The target is a Cro/CI family transcriptional regulator, or possibly one domain of it.

Target sequence: MQIVLYQLRKQNDISQEKMADVIGKTSVSYRNKELGRTDFSSSEMFKIANFFHKSISEIFIDNTTQSVN

Starting nanobody, numbered sequentially along its chain: EVQLVESGGGLVQPGGSLRLSCAASGGSISTYSTGWFRQAPGKEREFVAAIFTSRGLTAYADSVKGRFTISADNSKNTAYLQMNSLKPEDTAVYYCAKQRGLSGYDWGQGTLVTVSS

Modelled complex:
Amino acid sequence: MQIVLYQLRKQNDISQEKMADVIGKTSVSYRNKELGRTDFSSSEMFKIANFFHKSISEIFIDNTTQSVN
Amino acid sequence: EVQLVESGGGLVQPGGSLRLSCAASGGSISTYSTGWFRQAPGKEREFVAAIFTSRGLTAYADSVKGRFTISADNSKNTAYLQMNSLKPEDTAVYYCAKQRGLSGYDWGQGTLVTVSS
Repeated sequence: MQIVLYQLRKQNDISQEKMADVIGKTSVSYRNKELGRTDFSSSEMFKIANFFHKSISEIFIDNTTQSVN
Repeated sequence: EVQLVESGGGLVQPGGSLRLSCAASGGSISTYSTGWFRQAPGKEREFVAAIFTSRGLTAYADSVKGRFTISADNSKNTAYLQMNSLKPEDTAVYYCAKQRGLSGYDWGQGTLVTVSS
């Protein structure tokens, strides 16, 4: 799940329906993405970042294991 | 890849407490987001709590905030969910989950928590 996005939405008392409108998707589609079941596209991430006036890296967490290269 | 084993579920009276454990193997719990989700019969799986210790991040569903505490013990590679002031609506199968990249999860098998008088 996207922990920071979830916290931002809840802290600002914003519905998943409103966020779905921001990215042009259904509430079910947005919920699946926020819970980490499916990916946000780069376009969707930019729309959310602009909505919150933050950078993509401030909102979206990549949980990939760090490379030891 | 991480393998997850939940434990600590059981029957408890309302107002009681339980601690769930999620023992991880195959990777360090400190390097990824670990979460708890729950599913009551006939309902979709819902978010409960998440922790990402290396980033100092925690999150809680509104329904559990102030009653549940997520934590991790890196020396045991185990995440915990301390559940206090339990209510009948907390009755569900609780799943530990490790988040893959931006989406997707590795899931545990689940542990049943029943809160009933």

All structures and binding effects described here are predicted by computation, and none is measured in a laboratory.

What happens when the binder's CDR3 takes R100F and S103K? The pair is predicted to diminish binding, so the starting design stays. Binder R100 only grazes target N63, but S103 lies against target G36, T38 and D39 and hydrogen-bonds to D39. The variant has no reliable pose. Lysine could complement an aspartate's charge, but may be too long here.

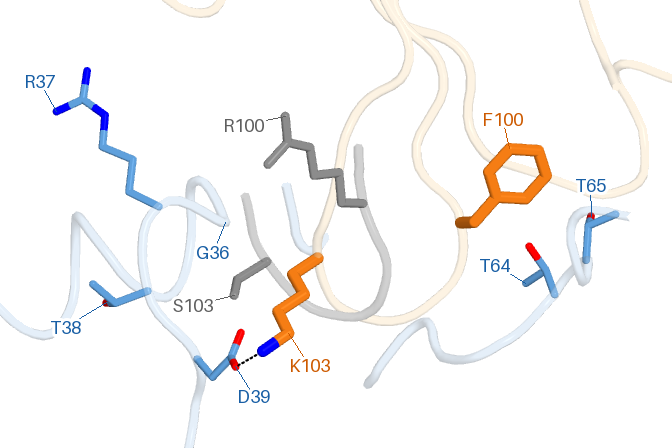
Binder S103K and R100F are shown near target G36 to D39, T64 and T65, with old side chains gray, new ones orange and target residues blue. Only one of the repeated predictions is pictured each time, with dashes for its possible hydrogen bonds; the text follows the consensus of the predictions, so the two can differ.

How does the binder fare with S33R in CDR1 and S103Y in CDR3? The modelled interface deteriorates. Binder S33 originally hydrogen-bonds to target N63 through backbone, and S103 bonds to target D39. With two small serines enlarged, the binder cannot be placed confidently, which suggests crowding at one site or both.

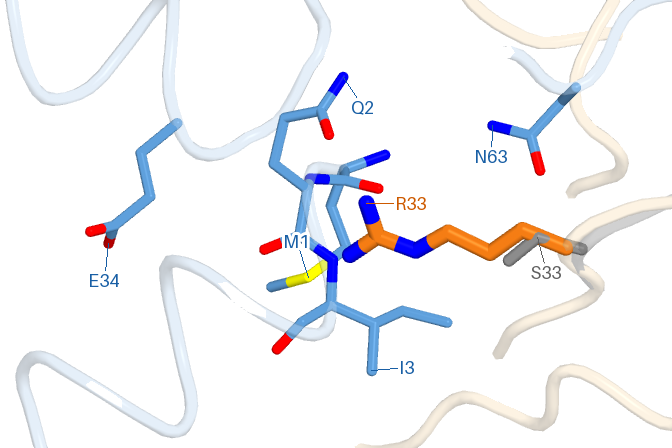
Binder S33R is shown near target M1, Q2, I3, E34 and N63, with the variant laid onto the earlier pose.

What about T58D in CDR2, together with Q99Y and G101R in CDR3? These replacements are predicted to diminish binding. Binder T58 and G101 make backbone hydrogen bonds with target Q7 and N63, respectively, while Q99 touches target M1 and N63 and bonds to M1's backbone. The variant's position is uncertain, and no single replacement can be blamed.

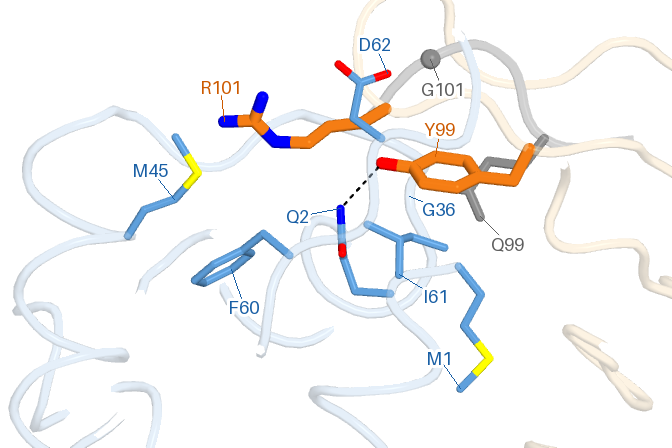
Binder Q99Y and G101R are shown near target M1, Q2, G36, M45 and F60 to D62.

Suppose G101R comes instead with Y32S in CDR1 and F52N in CDR2? The modelled interface improves, making this the best design so far. Binder N52 keeps phenylalanine's contact with target I61, and its amide adds a hydrogen bond to target D62. Binder S33 now bonds to that aspartate too, and binder R55 meets target I61. Binder S32 skims target D62, where tyrosine skimmed N63.

There are costs: binder R101 gives up glycine's backbone bond with target N63, and binder Q99, L102 and S103 lose, respectively, packing with target M1, packing with D62 and the bond to D39. The new bonds around target D62 plausibly outweigh these losses.

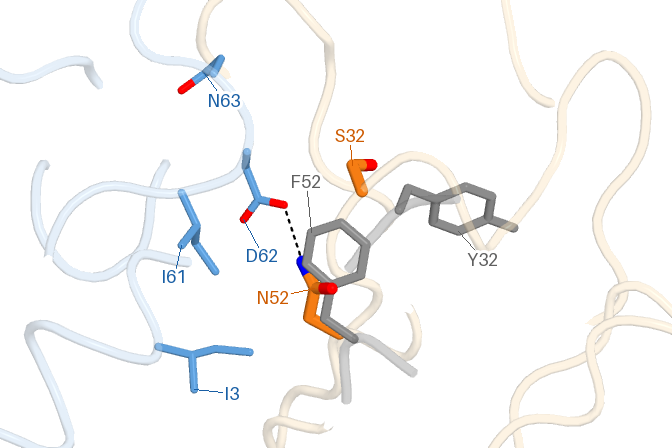
Binder F52N and Y32S are shown near target I3, I61, D62 and N63.

Building on that design, what do T31M, N52D and S103T do? They are predicted to diminish binding sharply, and no dependable pose emerges. Binder T31 has no steady contact, and S103 rests against target T38 and D39. N52D is the clearest suspect, since it swaps a hydrogen-bond donor for a negative charge beside the negative target D62.

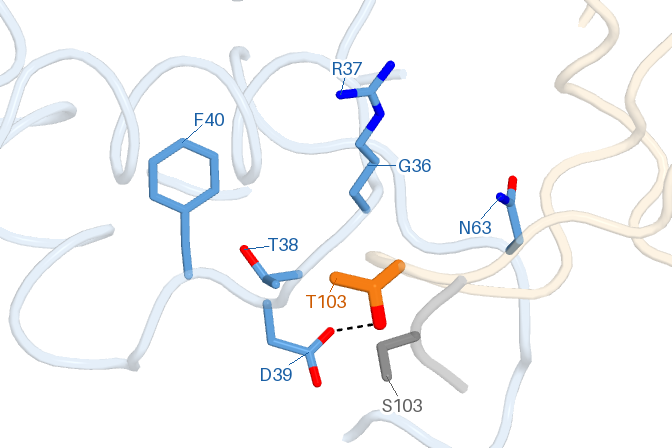
Binder S103T is shown near target G36 to F40 and N63.

How do S33T and T58D work together? They are predicted to boost binding, and both are carried forward. Binder T33 preserves serine's hydrogen bonds to target D62 and adds contact with target I3, as one might expect from keeping a hydroxyl while adding a methyl group. Binder D58 retains the backbone bond to target Q7. The visible gain is at position 33, though the trial does not isolate it.

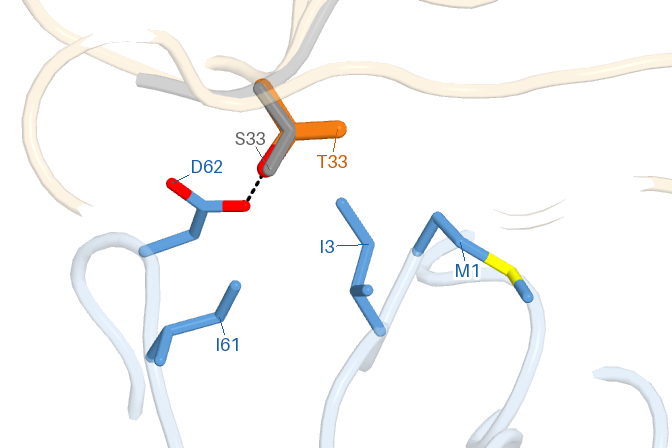
Binder S33T is shown near target M1, I3, I61 and D62.

What follows from T33I, R100N and R101T? The modelled interface deteriorates greatly, leaving the binder's placement unresolved. Isoleucine is branched like binder T33 but lacks the hydroxyl that can bond to target D62. Binder R100 brushes target D62 and N63, and R101 leans on N63, so losing their positive charges near an aspartate may also matter.

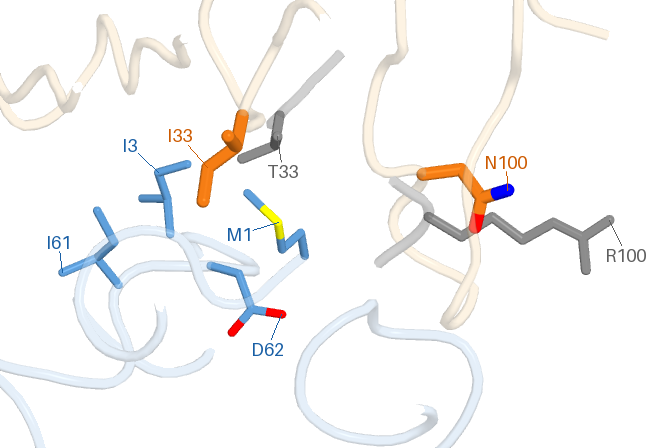
Binder T33I and R100N are shown near target M1, I3, I61 and D62.

What if CDR3 receives Q99Y and L102G? The modelled interface improves, and this becomes the best design so far. Binder Y99 keeps glutamine's contacts with target G36 and D62, but trades bonds to the backbone of target M1 and G36 for bonds to target D39 and N63. Binder L102 has no steady partner, whereas G102 makes a backbone bond to target D39. Binder R55 leaves target I61, and S103 leaves T38 and D39.

Glycine's flexibility may help the loop accommodate the ring. Q99Y, T58D and G101R together fared worse in the starting design, so their surroundings evidently matter.

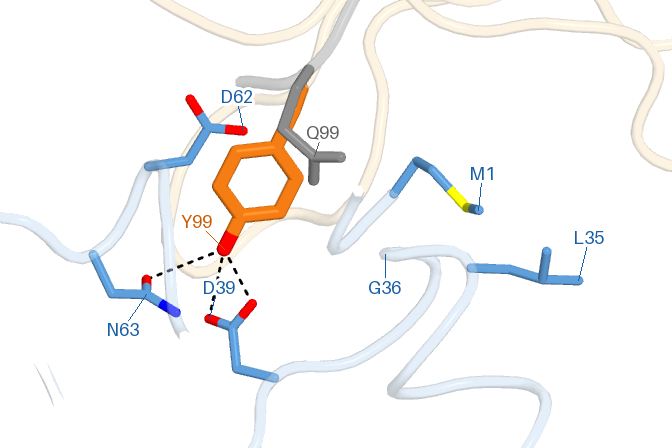
Binder Q99Y is shown near target M1, L35, G36, D39, D62 and N63.

What comes of restoring two starting residues with D58T and R101G? Predicted binding diminishes steeply, with no trustworthy pose. The old contacts do not explain this: binder D58 bonds to target Q7 through backbone, as threonine did, and R101 only grazes target D39, D62, N63 and T65. Arginine's attraction to the two aspartates is one possible factor.

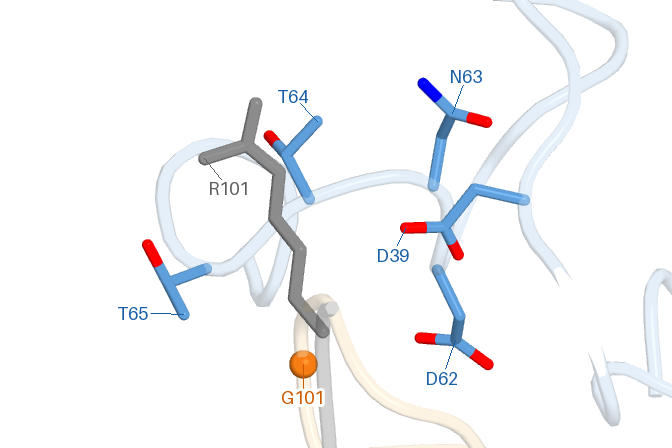
Binder R101G is shown near target D39 and D62 to T65.

How does the design respond to L57A in CDR2 and R101T in CDR3? The modelled interface deteriorates severely, and the binder finds no clear position. Binder L57 covers the hydrophobic target residues I3 and V4, which alanine is probably too short to do. R101T also removes the positive charge near target D39 and D62.

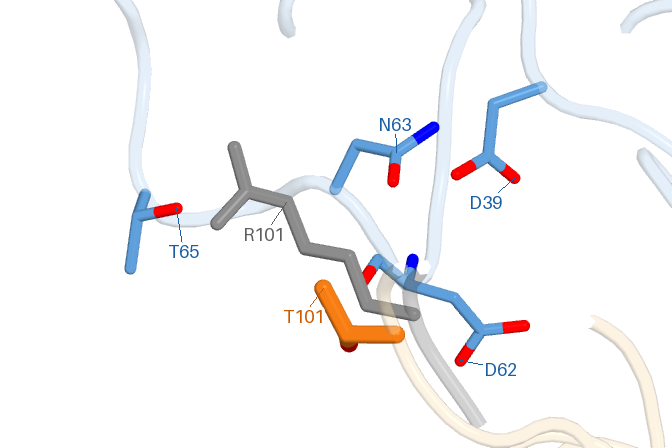
Binder R101T is shown near target D39, D62, N63 and T65, with the variant laid onto the earlier pose.

And what of S32D with L57M? This pair is predicted to diminish binding greatly, and its pose is unreliable. Binder S32 lies at the edge of target D62, which could repel an aspartate. Methionine keeps binder position 57 hydrophobic, but its flexible chain may fit target I3 and V4 less well than branched leucine.

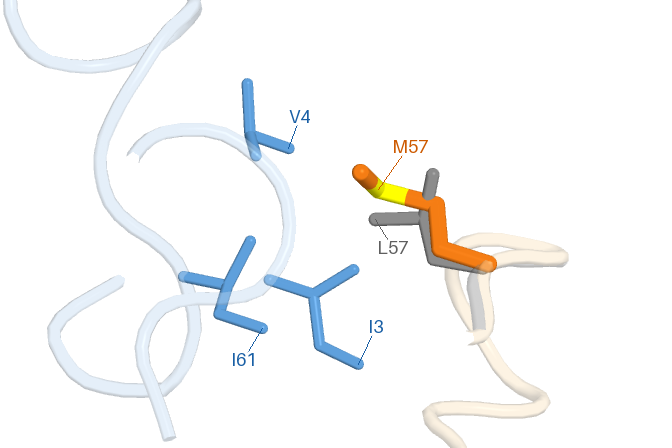
Binder L57M is shown near target I3, V4 and I61, with the variant laid onto the earlier pose.

What is the effect of T31L in CDR1 and G104T in CDR3? A large deterioration of the modelled interface follows, without a settled pose. Binder T31 only skims target D62, and G104 skims target G36 and R37. Such light contacts explain little, though the loop may need glycine's backbone freedom.

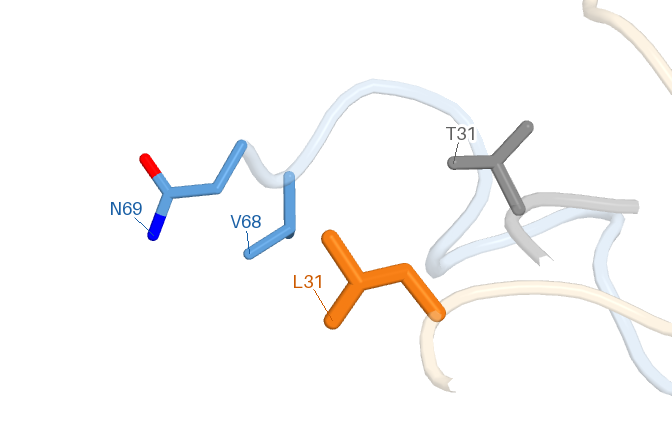
Binder T31L is shown near target V68 and N69.

Where do Y99S and G102K lead? They are predicted to diminish binding markedly. Binder S99 merely brushes target M1 and D62, losing tyrosine's packing and its bonds to target D39 and N63. Binder K102 hardly reaches target D39, despite its opposite charge, and glycine's backbone bond disappears. Binder A59 also loses target I3. Renewed contacts from binder R55 to target I61, and from S103 to T38 and D39, apparently cannot compensate.

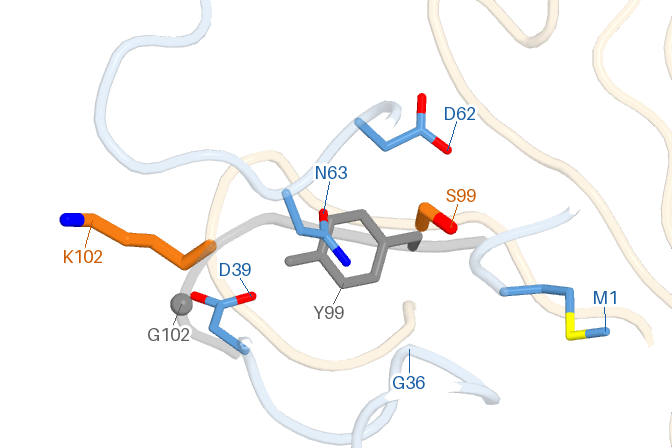
Binder Y99S and G102K are shown near target M1, G36, D39, D62 and N63.

How about S32E in CDR1 and Y105K in CDR3? The modelled interface deteriorates badly, with no confident placement. Binder Y105 lies along target L35, G36 and R37 and hydrogen-bonds to the backbone of M1 and L35. Lysine lacks that broad ring and brings positive charge toward target R37, while binder E32 could repel target D62.

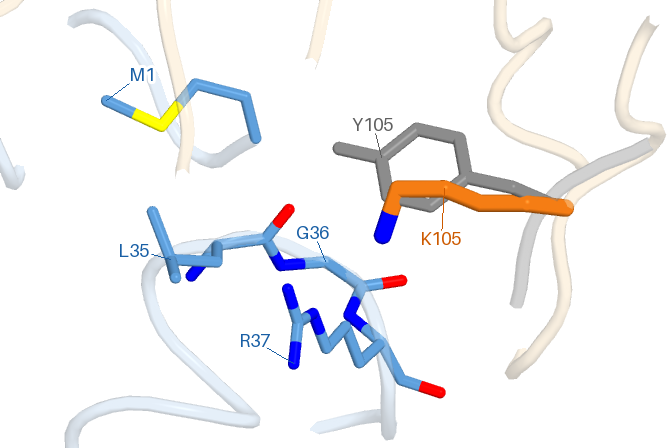
Binder Y105K is shown near target M1, L35, G36 and R37, with the variant laid onto the earlier pose.

What do T33N and G104K bring? Binding is predicted to diminish sharply, and the pose becomes uncertain. Asparagine can donate hydrogen bonds, but may not reproduce binder T33's fit against both target I3 and D62. Lysine replaces a glycine that sits close to target G36 and the positive R37.

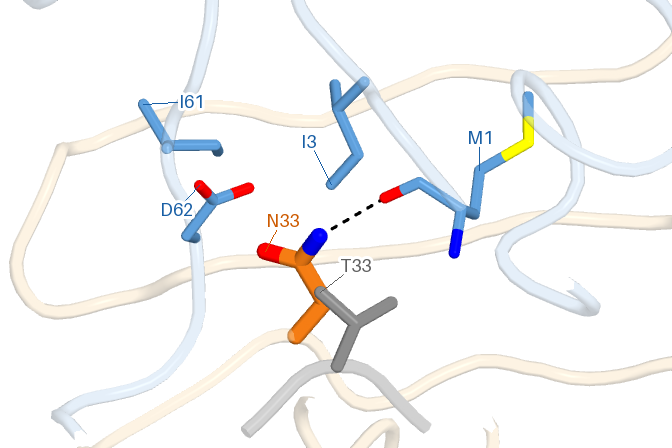
Binder T33N is shown near target M1, I3, I61 and D62.

What happens with A50M in CDR2 and G104R in CDR3? Here the modelled interface deteriorates greatly and yields no reliable arrangement. Binder A50 already touches target M1 and I3, so methionine may overfill the space. Arginine, like threonine and lysine before it, could crowd or constrain the loop at binder position 104.

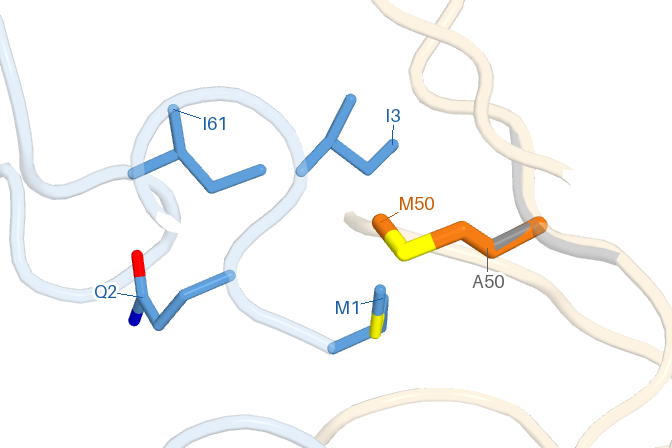
Binder A50M is shown near target M1, Q2, I3 and I61, with the variant laid onto the earlier pose.

How does the combination of T33Y, Y99I and R101Y turn out? It is predicted to diminish binding severely, with the binder's location left in doubt. Tyrosine is probably too large for binder T33's place beside target I3 and D62. Isoleucine cannot make binder Y99's side-chain bonds to target D39 and N63, and R101Y removes the nearby positive charge.

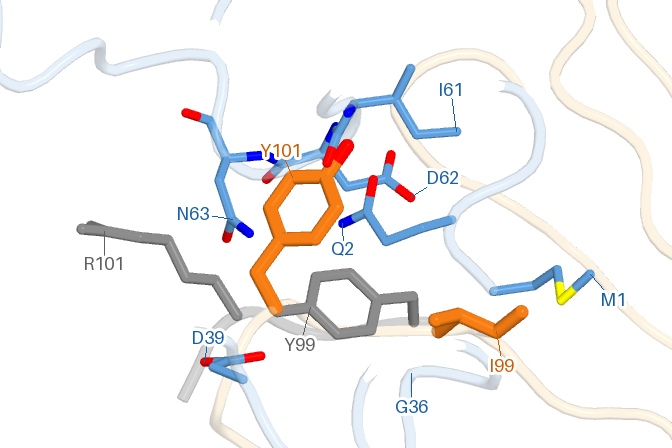
Binder R101Y and Y99I are shown near target M1, Q2, G36, D39 and I61 to N63, with the variant laid onto the earlier pose.

What if the binder takes S32H and G102Y? The modelled interface deteriorates steeply, and no pose is convincing. Binder S32 has only a glancing contact with target D62, but G102 makes a backbone bond to target D39. Neither leucine nor lysine makes that bond, so tyrosine may disturb it too.

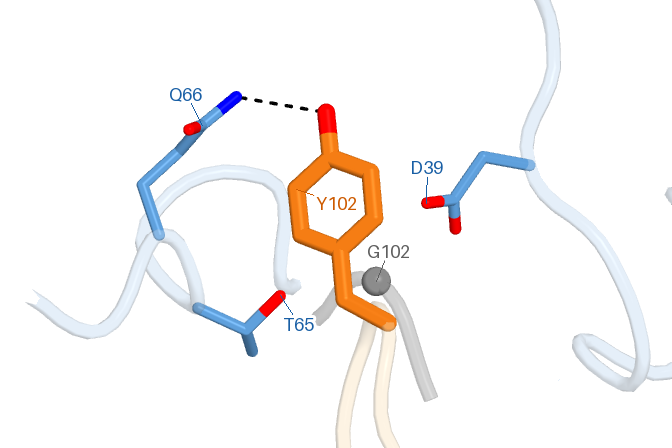
Binder G102Y is shown near target D39, T65 and Q66.

What results from A50Y with Y105V? These replacements are predicted to diminish binding greatly, again without a dependable pose. A ring at binder position 50 may collide with target M1 and I3. Valine at binder position 105 offers neither tyrosine's hydroxyl nor its reach along target L35 to R37.

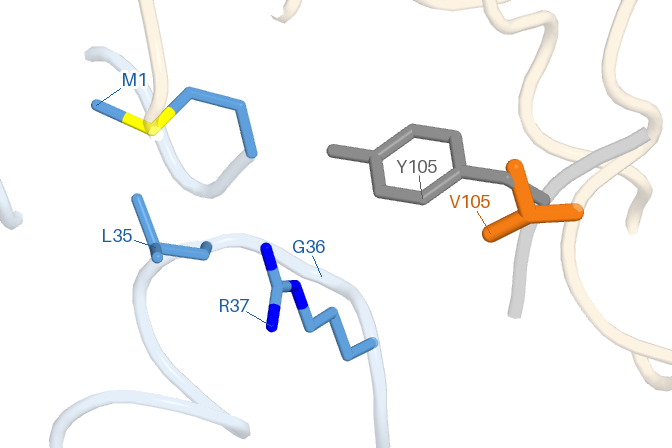
Binder Y105V is shown near target M1, L35, G36 and R37, with the variant laid onto the earlier pose.

The best design overall carries Y32S, S33T, F52N, T58D, Q99Y, G101R and L102G. It is predicted to bind far better than the start, and its modelled interface is moderately confident.

Final sequence: EVQLVESGGGLVQPGGSLRLSCAASGGSISTSTTGWFRQAPGKEREFVAAINTSRGLDAYADSVKGRFTISADNSKNTAYLQMNSLKPEDTAVYYCAKYRRGSGYDWGQGTLVTVSS

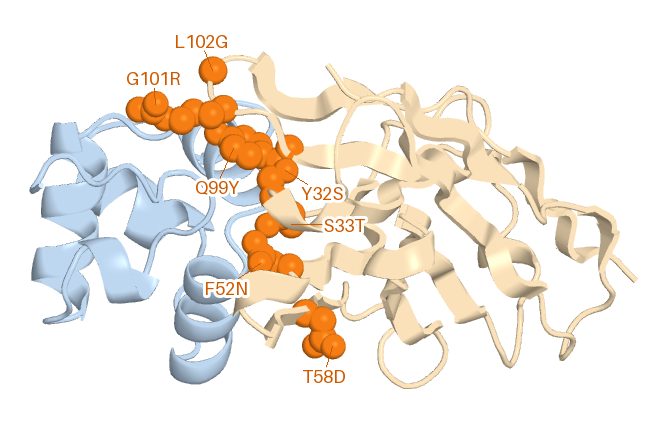
The final complex is shown with the target pale blue, the binder pale orange and side chains that differ from the start as orange spheres.

The predictions favor a binder that combines snug hydrophobic contacts with hydrogen bonds to two target aspartates. Target M1, I3, V4 and Y6 are covered by binder F47, A59, a small A50 and a branched L57. Target D62 suits compact donors, binder T33 and N52, while target D39 is met by binder Y99 and a flexible G102. Binder Y105 supplies a ring and hydroxyl along target L35 to R37. Backbone bonds from binder R45, D58 and Y60 reach target R37, Q7 and Y6, respectively, and the binder's own D62 forms a salt bridge with target K10.

Because replacements always come in groups, the cautions are inferences. The predictions favor keeping binder R101 and both CDR3 tyrosines, and avoiding acidic residues at binder positions 32 and 52, bulk at 33, 50 and 103, and any side chain at 102 or 104.